The starting design was a nanobody (VHH) against a zinc ribbon domain-containing protein from Clostridium. All structures and binding effects described here were computed, not measured.

Target sequence: MFCKACGKEVGDEDSFCKYCGKQLKEVEKDYTISYKILWYDMCYFGNREKIKEKGSFISTIKVSSMNKLDASSKAMYKIKEIYNDIYSNYHWREWNYIIMCIY

Starting nanobody: QVQLQESGGGLVQAGGSLRVSCAASGRTISNDVVAWFRQAPGKEREFLAAMIKKDLEAYGDSVRGRFTISRDYAKNSVDLQLDGLRPEDTAVYYCAASRDPPFPPDEEDYDYWGQGTQVTVSS

Modelled complex:
């Protein structure tokens, strides 16, 4: 293949041009995802669901990804995996999440 | 049985930094939920941050970005780095721990509390 920046021939598997340093392929980068967890304690008194208590906290995770869109998808999966595991032990506590920023 | 001892408090000028430490004795707390709270005079105790699992950190909205929680396995401690301190951060800082609380725990769910360390921020 040829480098689009300098026009010199490069290897088809090269991630960077050895002549000018231009990136030739997408490479994985580390992304930090900041997110908020919302949690709710449910009470079933009087045959109705009632929120007894609620709150939130902020946390982060890191993913390796090709771009922010892919990173967002990986983060959604990881957050669900983590908090489904945590909250499977607390059947009275519901939860949800909001991704706040990716960088 | 575990005993928690806070250290690292003191007097600092606004904009300064302090590192407070919560050291445990009696057993390791690496599998405990360990949290930092603070209480200013005349105010309710406020959640700041928690270390939940090996690498999972949780922060209250008001201190995000200024305070950083970390675990020191060698010292059997959980530390809170306090950066960008303001006079309104003046409070007694408490650490608390519990092995298997509902997450995030209420104050009453923590089994062990330290006695606190005073942080005073002058203008």
């Amino acid at each position: 293949m040829f480098c689009k920046a300098c026009g010199k021939e490069v290897g088809d598997e090269d991630s960077f041009c050895k002549y000018c340093g231009k990136q030739l392929k997408e490479v994985e980068k580390d992304y930090t995802i900041s997110y908020k967890i919302l949690w709710y304690d449910m009470c079933y008194f009087g045959n109705r669901e009632k929120i007894k208590e609620k709150g939130s906290f902020i946390s982060t995770i890191k993913v390796s990804s090709m771009n922010k869109l892919d990173a967002s998808s990986k983060a959604m999966y990881k957050i669900k995996e983590i908090y489904n595991d945590i909250y499977s032990n607390y059947h009275w506590r519901e939860w949800n999440y909001i991704i706040m920023c990716i960088y | 049985q575990v005993q928690l001892q806070e250290s690292g408090g003191g007097l600092v000028q606004a904009g300064g930094s302090l590192r407070v430490s919560c050291a445990a004795s009696g057993r390791t707390i690496s599998n405990d939920v360990v949290a930092w709270f603070r209480q200013a005079p005349g105010k309710e105790r406020e959640f700041l941050a928690a270390m939940i699992k090996k690498d999972l950190e949780a922060y209250g909205d008001s201190v995000r970005g200024r305070f950083t929680i970390s675990r020191d396995y060698a010292k059997n401690s959980v530390d809170l780095q306090l950066d960008g301190l303001r006079p309104e951060d003046t409070a007694v800082y408490y650490c608390a721990a519990s092995r298997d609380p509902p997450f995030p725990p209420d104050e009453e769910d923590y089994d062990y509390w330290g006695q606190g360390t005073q942080v005073t921020v002058s203008s």

Numbering runs sequentially along each chain. The binder's CDR2 lay along a target strand, with backbone hydrogen bonds from Glu57 and Tyr59 to target Ser59 and Ile58, respectively. Binder Leu56 rested on target Tyr83, and binder Ala58 on target Phe57. In CDR3, Pro101 through Pro104 met a largely aromatic target surface including Trp39, Phe57, Tyr87, Tyr90 and Trp92. Framework Asp61 formed a salt bridge with target Lys36.

## Candidate 1: K53F and P104A

Adding K53F and P104A was predicted to weaken binding, and no reliable pose emerged. Binder Lys53 had made no steady contact, whereas Pro104 had lain against target Trp39 and Phe57. Losing proline's rigid ring may have mattered, although the mutations were not separated.

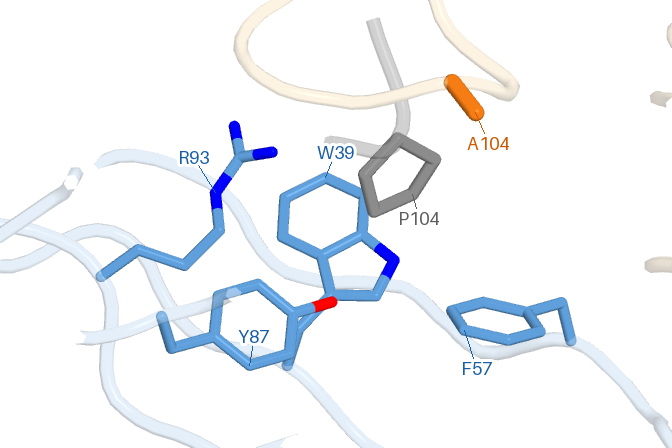
P104A overlaid on the earlier pose, with the old side chain gray, the new one orange, and target Trp39, Phe57, Tyr87 and Arg93 blue. Each close-up shows one of several predicted models, with close polar atoms joined by dashes; only those that persist from model to model count as bonds in the text.

## Candidate 2: L56D

With L56D, engagement with the target was expected to be severely impaired. Leucine had packed against target Tyr83, and the variant could not be placed confidently. A short, charged side chain probably suited this aromatic neighbor poorly.

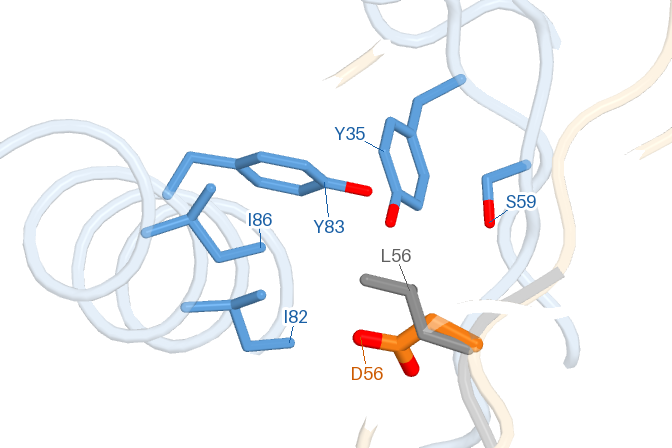
L56D overlaid on the earlier pose, near target Ile82, Tyr83 and Ile86.

## Candidate 3: L56M

Against the working design, L56M lost on predicted affinity. Its pose was uncertain, although methionine is also nonpolar, suggesting that the contact with target Tyr83 depended on shape as well.

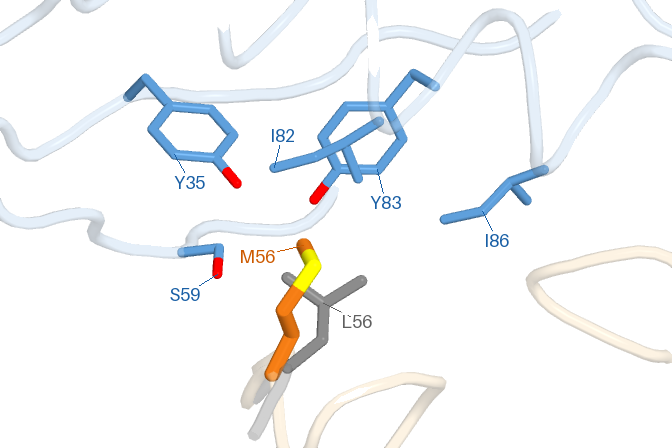
L56M beside target Tyr35, Tyr83 and Ile86.

## Candidate 4: F103L

Introducing F103L made little difference to computed binding, and it was not retained. Leucine lost phenylalanine's contact with target Phe57 but kept that with Ile86, along with backbone hydrogen bonds to target Tyr87 and Arg93. An aromatic ring thus seemed dispensable here.

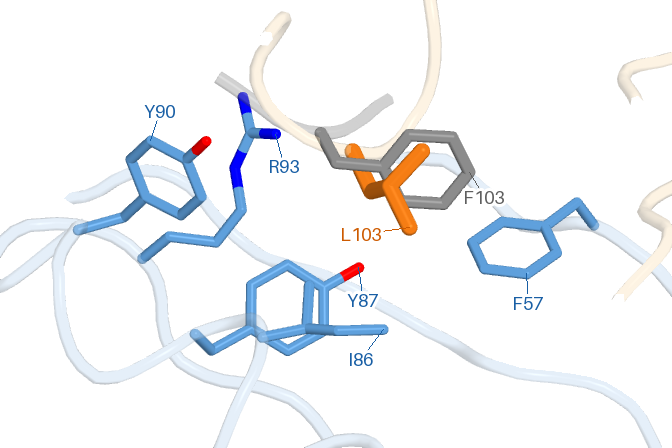
F103L with target Phe57, Ile86, Tyr87 and Arg93.

## Candidate 5: F103E and P104S

When the binder took on F103E and P104S, modelled engagement fell sharply, leaving no dependable pose. The original residues had together covered target Trp39, Phe57 and Ile86. Polar replacements probably matched that hydrophobic surface badly, though neither could be blamed alone.

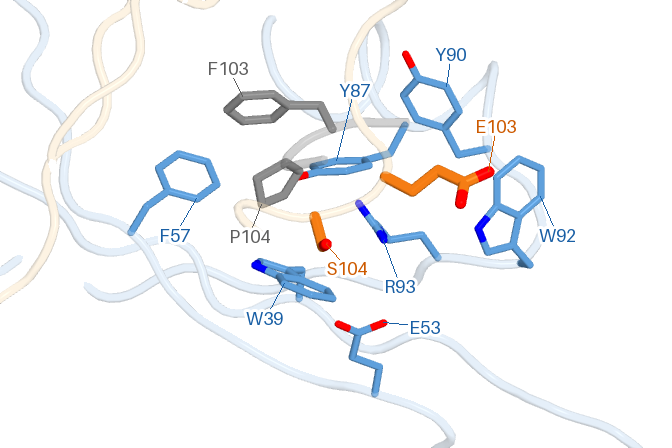
F103E and P104S overlaid on the earlier pose, near target Trp39, Phe57 and Tyr87.

## Candidate 6: P105N

The P105N variant beat the working design on predicted affinity and was carried forward. Proline had made no steady contact, whereas asparagine packed against target Trp39 and hydrogen-bonded to both that residue and the backbone of target Ser56. Its amide plausibly supplied polar interactions that proline could not.

Elsewhere, binder Ile52 gained contact with target Phe57 and binder Pro102 a backbone hydrogen bond to target Tyr87, while binder Phe103 and Pro104 gave up some contacts.

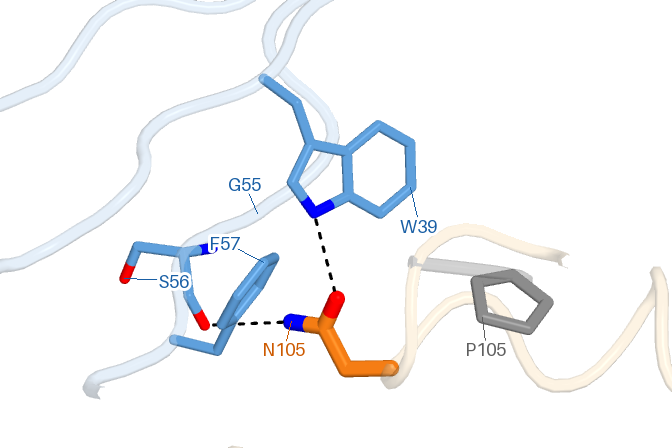
P105N near target Trp39 and Ser56, with the old binder overlaid on the new pose.

## Candidate 7: P102F

Adding P102F was predicted to make binding far weaker. Proline's backbone had bonded to target Tyr87, but the variant had no trustworthy pose. Replacing a compact, constrained residue with a bulky one may have disturbed the shape of CDR3.

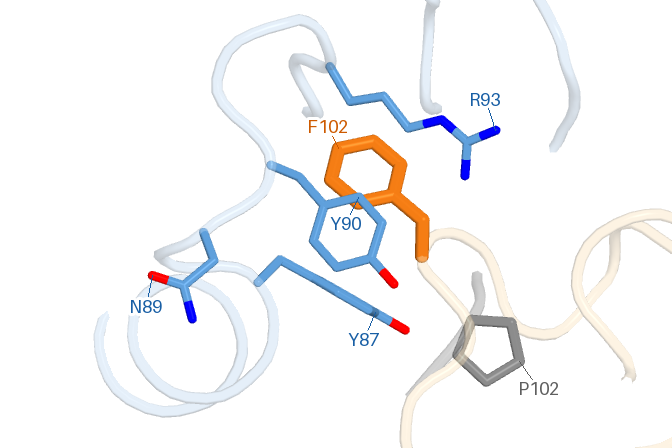
P102F overlaid on the earlier pose, near target Tyr87 and Tyr90.

## Candidate 8: L56F

With L56F, engagement was expected to suffer greatly. The binder could no longer be positioned with confidence, perhaps because a broad, flat ring did not fit where leucine had met target Tyr83.

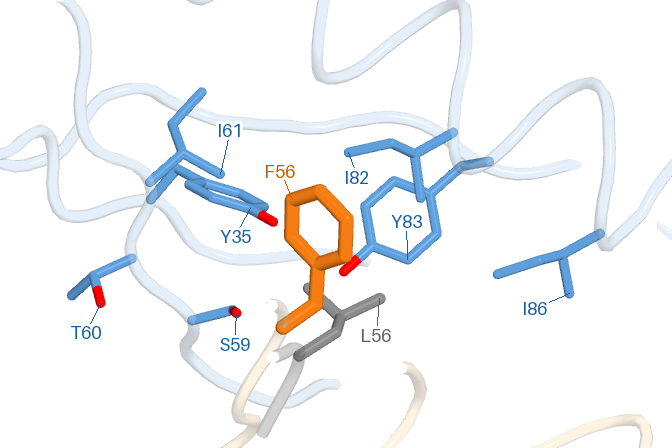
L56F among target Tyr35, Ile82, Tyr83 and Ile86.

## Candidate 9: A58V

The A58V variant trailed the working design in computed affinity. Valine still touched target Phe57, but binder Ile52 lost that contact, and CDR3 lost packing against target Ile86 and Tyr90. The added bulk may have displaced the binder, a cost that a new salt bridge from binder Lys54 to target Asp85 apparently did not offset.

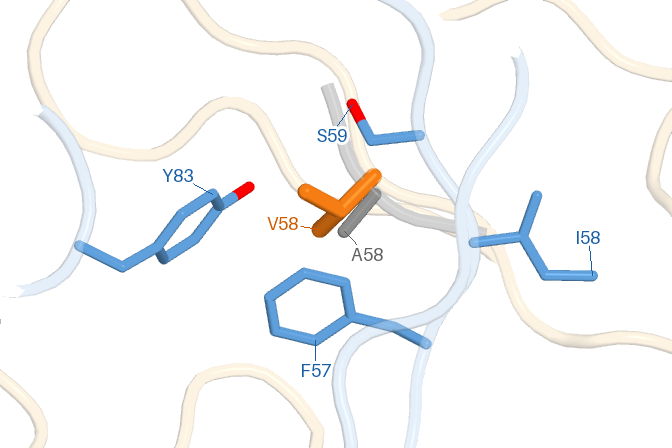
A58V beside target Phe57, Ile58 and Ser59.

## Candidate 10: D106M

Introducing D106M made modelled binding much weaker. In the working design, aspartate lay against target Trp39 and formed a salt bridge with target Arg93, whereas uncharged methionine only grazed target Lys54. Binder Leu56 and Pro101 also lost contacts, so the penalty may have extended beyond the missing charge.

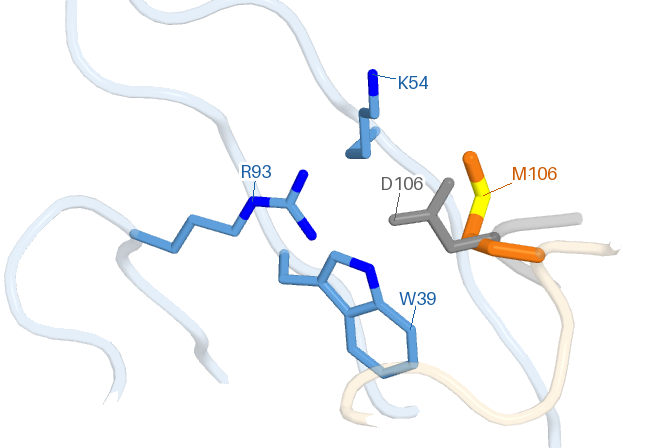
D106M with target Trp39, Lys54 and Arg93.

## Candidate 11: K53T and P101W

When the binder took on K53T and P101W, predicted engagement was enhanced, and both were kept. Lysine had by then been resting on target Ile86, which threonine scarcely reached. Tryptophan traded proline's contact with Ile86 and backbone bond to target Tyr90 for packing against target Tyr90 and Trp92.

Binder Asp100 now made a backbone bond to Tyr90, and binder Pro102 settled against target Ile86 and Tyr87, although binder Asn105 lost its hydrogen bond to target Trp39. Aromatic packing was a plausible source of the gain, but neither mutation was tested alone.

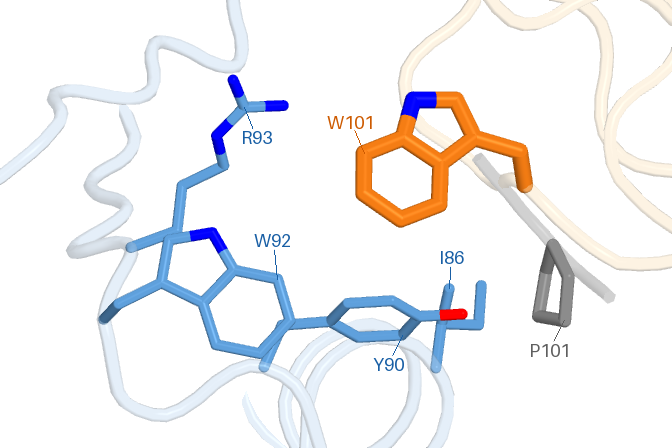
P101W near target Ile86, Tyr90 and Trp92.

## Candidate 12: P102F

Against the updated working design, P102F lost heavily on predicted affinity. Phenylalanine kept the backbone bond to target Tyr87 and the contact with target Tyr90, but not proline's packing against target Ile86 and Tyr87. Binder Trp101 acquired new partners while Ile52 and Leu56 lost theirs, suggesting that proline helped seat both loops.

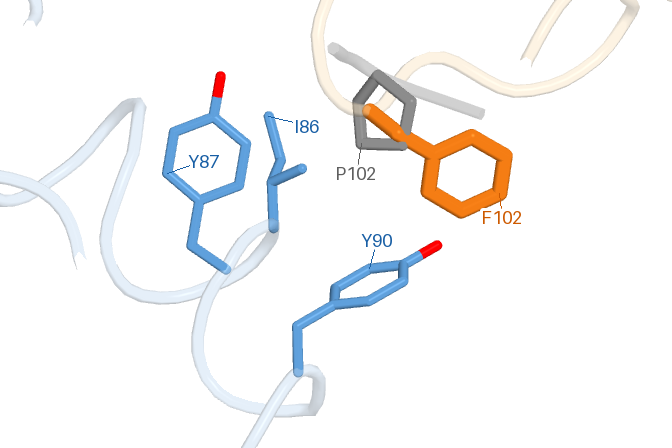
P102F beside target Ile86, Tyr87 and Tyr90.

## Candidate 13: Y59F and F103S

Adding Y59F and F103S was expected to weaken binding greatly, and the pose became unreliable. Binder Tyr59 had bonded to target Ile58 through its backbone, which phenylalanine could also do. Binder Phe103 had nestled among target Trp39, Tyr87, Tyr90 and Arg93, making the small, polar serine the likelier, though unproven, cause.

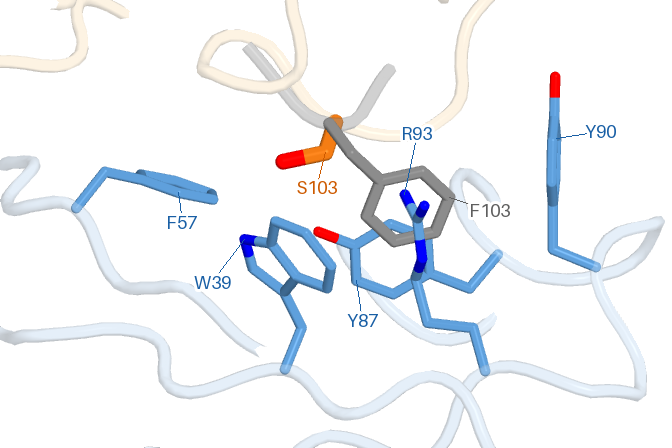
F103S among target Trp39, Tyr87, Tyr90 and Arg93.

## Candidate 14: L56I

With L56I, computed engagement improved, and the mutation joined the working design. Isoleucine packed against target Tyr83 as leucine had, while binder Asp106 lost its salt bridge to target Arg93. These contacts did not explain the gain, although branching nearer the backbone may have fitted better.

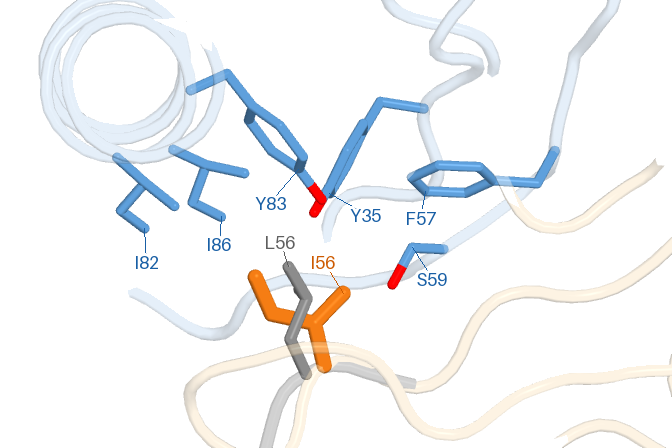
L56I beside target Phe57, Tyr83 and Ile86.

## Candidate 15: T53L

The T53L variant roughly tied with the working design on predicted affinity and was not adopted. Leucine made fuller contact with target Ile86 than threonine had, yet this hydrophobic pairing brought no evident benefit.

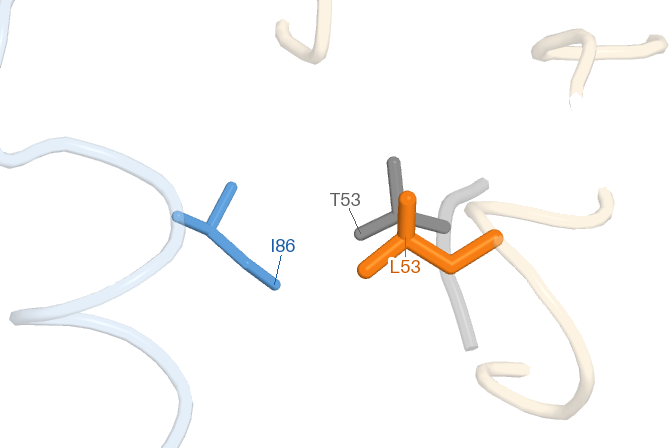
T53L next to target Ile86.

## Candidate 16: E57Y

Introducing E57Y was predicted to make binding much weaker. The backbone bond to target Ser59 survived, but binder Ile56 shifted from target Tyr83 to Ile82, and binder Asp100 and Trp101 lost their contacts with target Tyr90. The large ring may have favored a poorer seating of the whole binder.

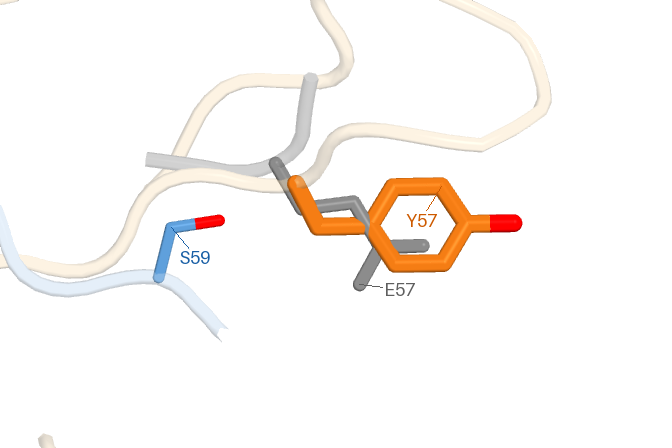
E57Y next to target Ser59.

## Candidate 17: P104G

When the binder took on P104G, modelled engagement was impaired. Proline had covered target Trp39 and Phe57, whereas glycine merely brushed Trp39. Binder Phe103 moved from target Tyr87 and Tyr90 toward Phe57, consistent with proline providing both nonpolar surface and loop rigidity.

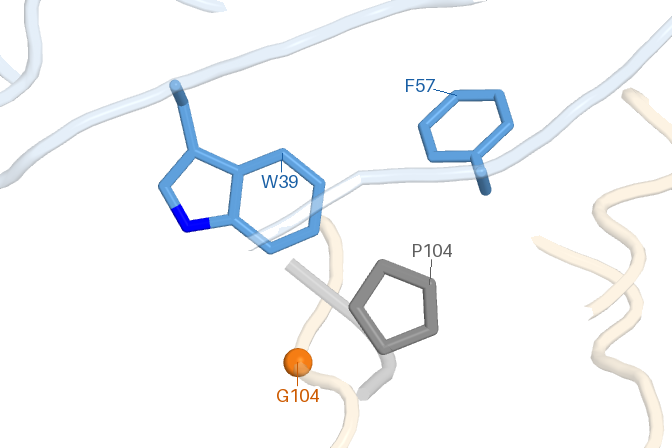
P104G beside target Trp39 and Phe57.

## Candidate 18: E57A

Against the working design, E57A was about level on computed affinity and was not kept. Alanine preserved the backbone bond to target Ser59, suggesting that the glutamate side chain contributed little.

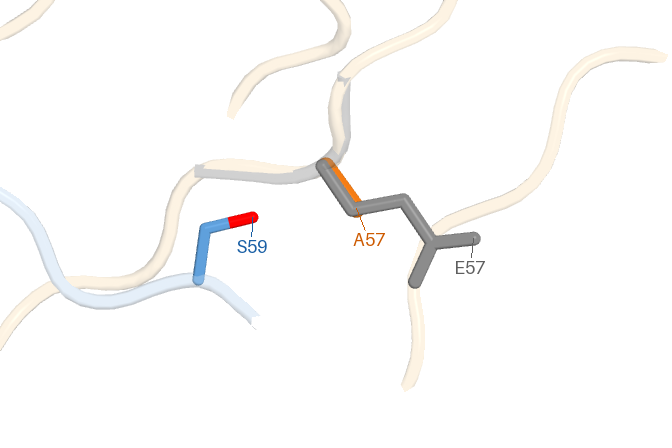
E57A next to target Ser59.

## Final design and target preferences

The best design was candidate 14, carrying K53T, L56I, P101W and P105N. It was predicted to bind far better than the starting nanobody, with moderate confidence in the modelled interface.

Final sequence: QVQLQESGGGLVQAGGSLRVSCAASGRTISNDVVAWFRQAPGKEREFLAAMITKDIEAYGDSVRGRFTISRDYAKNSVDLQLDGLRPEDTAVYYCAASRDWPFPNDEEDYDYWGQGTQVTVSS

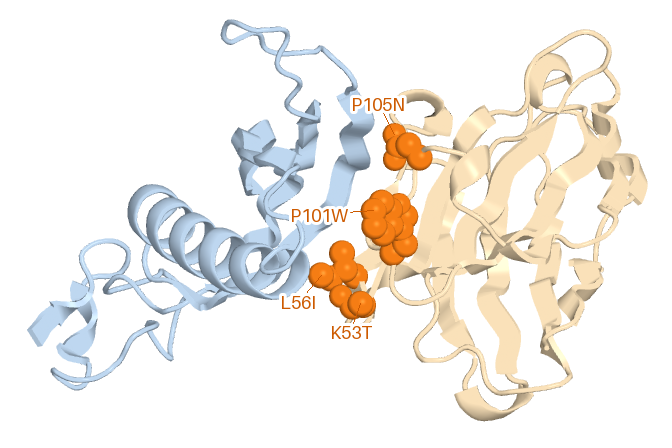
The final complex, with the target pale blue, the binder pale orange and the mutated side chains as orange spheres.

The predictions favored a CDR2 paired through its backbone with target Ile58 and Ser59. On the binder, position 56 did best with a branched aliphatic side chain against target Tyr83, isoleucine ahead of leucine, while aspartate, methionine and phenylalanine fared worse. Binder position 58 preferred alanine to valine against target Phe57, and position 57 accepted glutamate or alanine but not tyrosine.

In CDR3, the predictions favored prolines at 102 and 104 flanking a sizable hydrophobic residue at 103, all set against the target's aromatic surface. They also favored asparagine at 105 beside target Trp39 and Ser56, aspartate over methionine at 106, and, together with K53T, tryptophan at 101 against target Tyr90 and Trp92. They disfavored phenylalanine at 102, removal of the ring at 104, and the combinations that made 103 polar.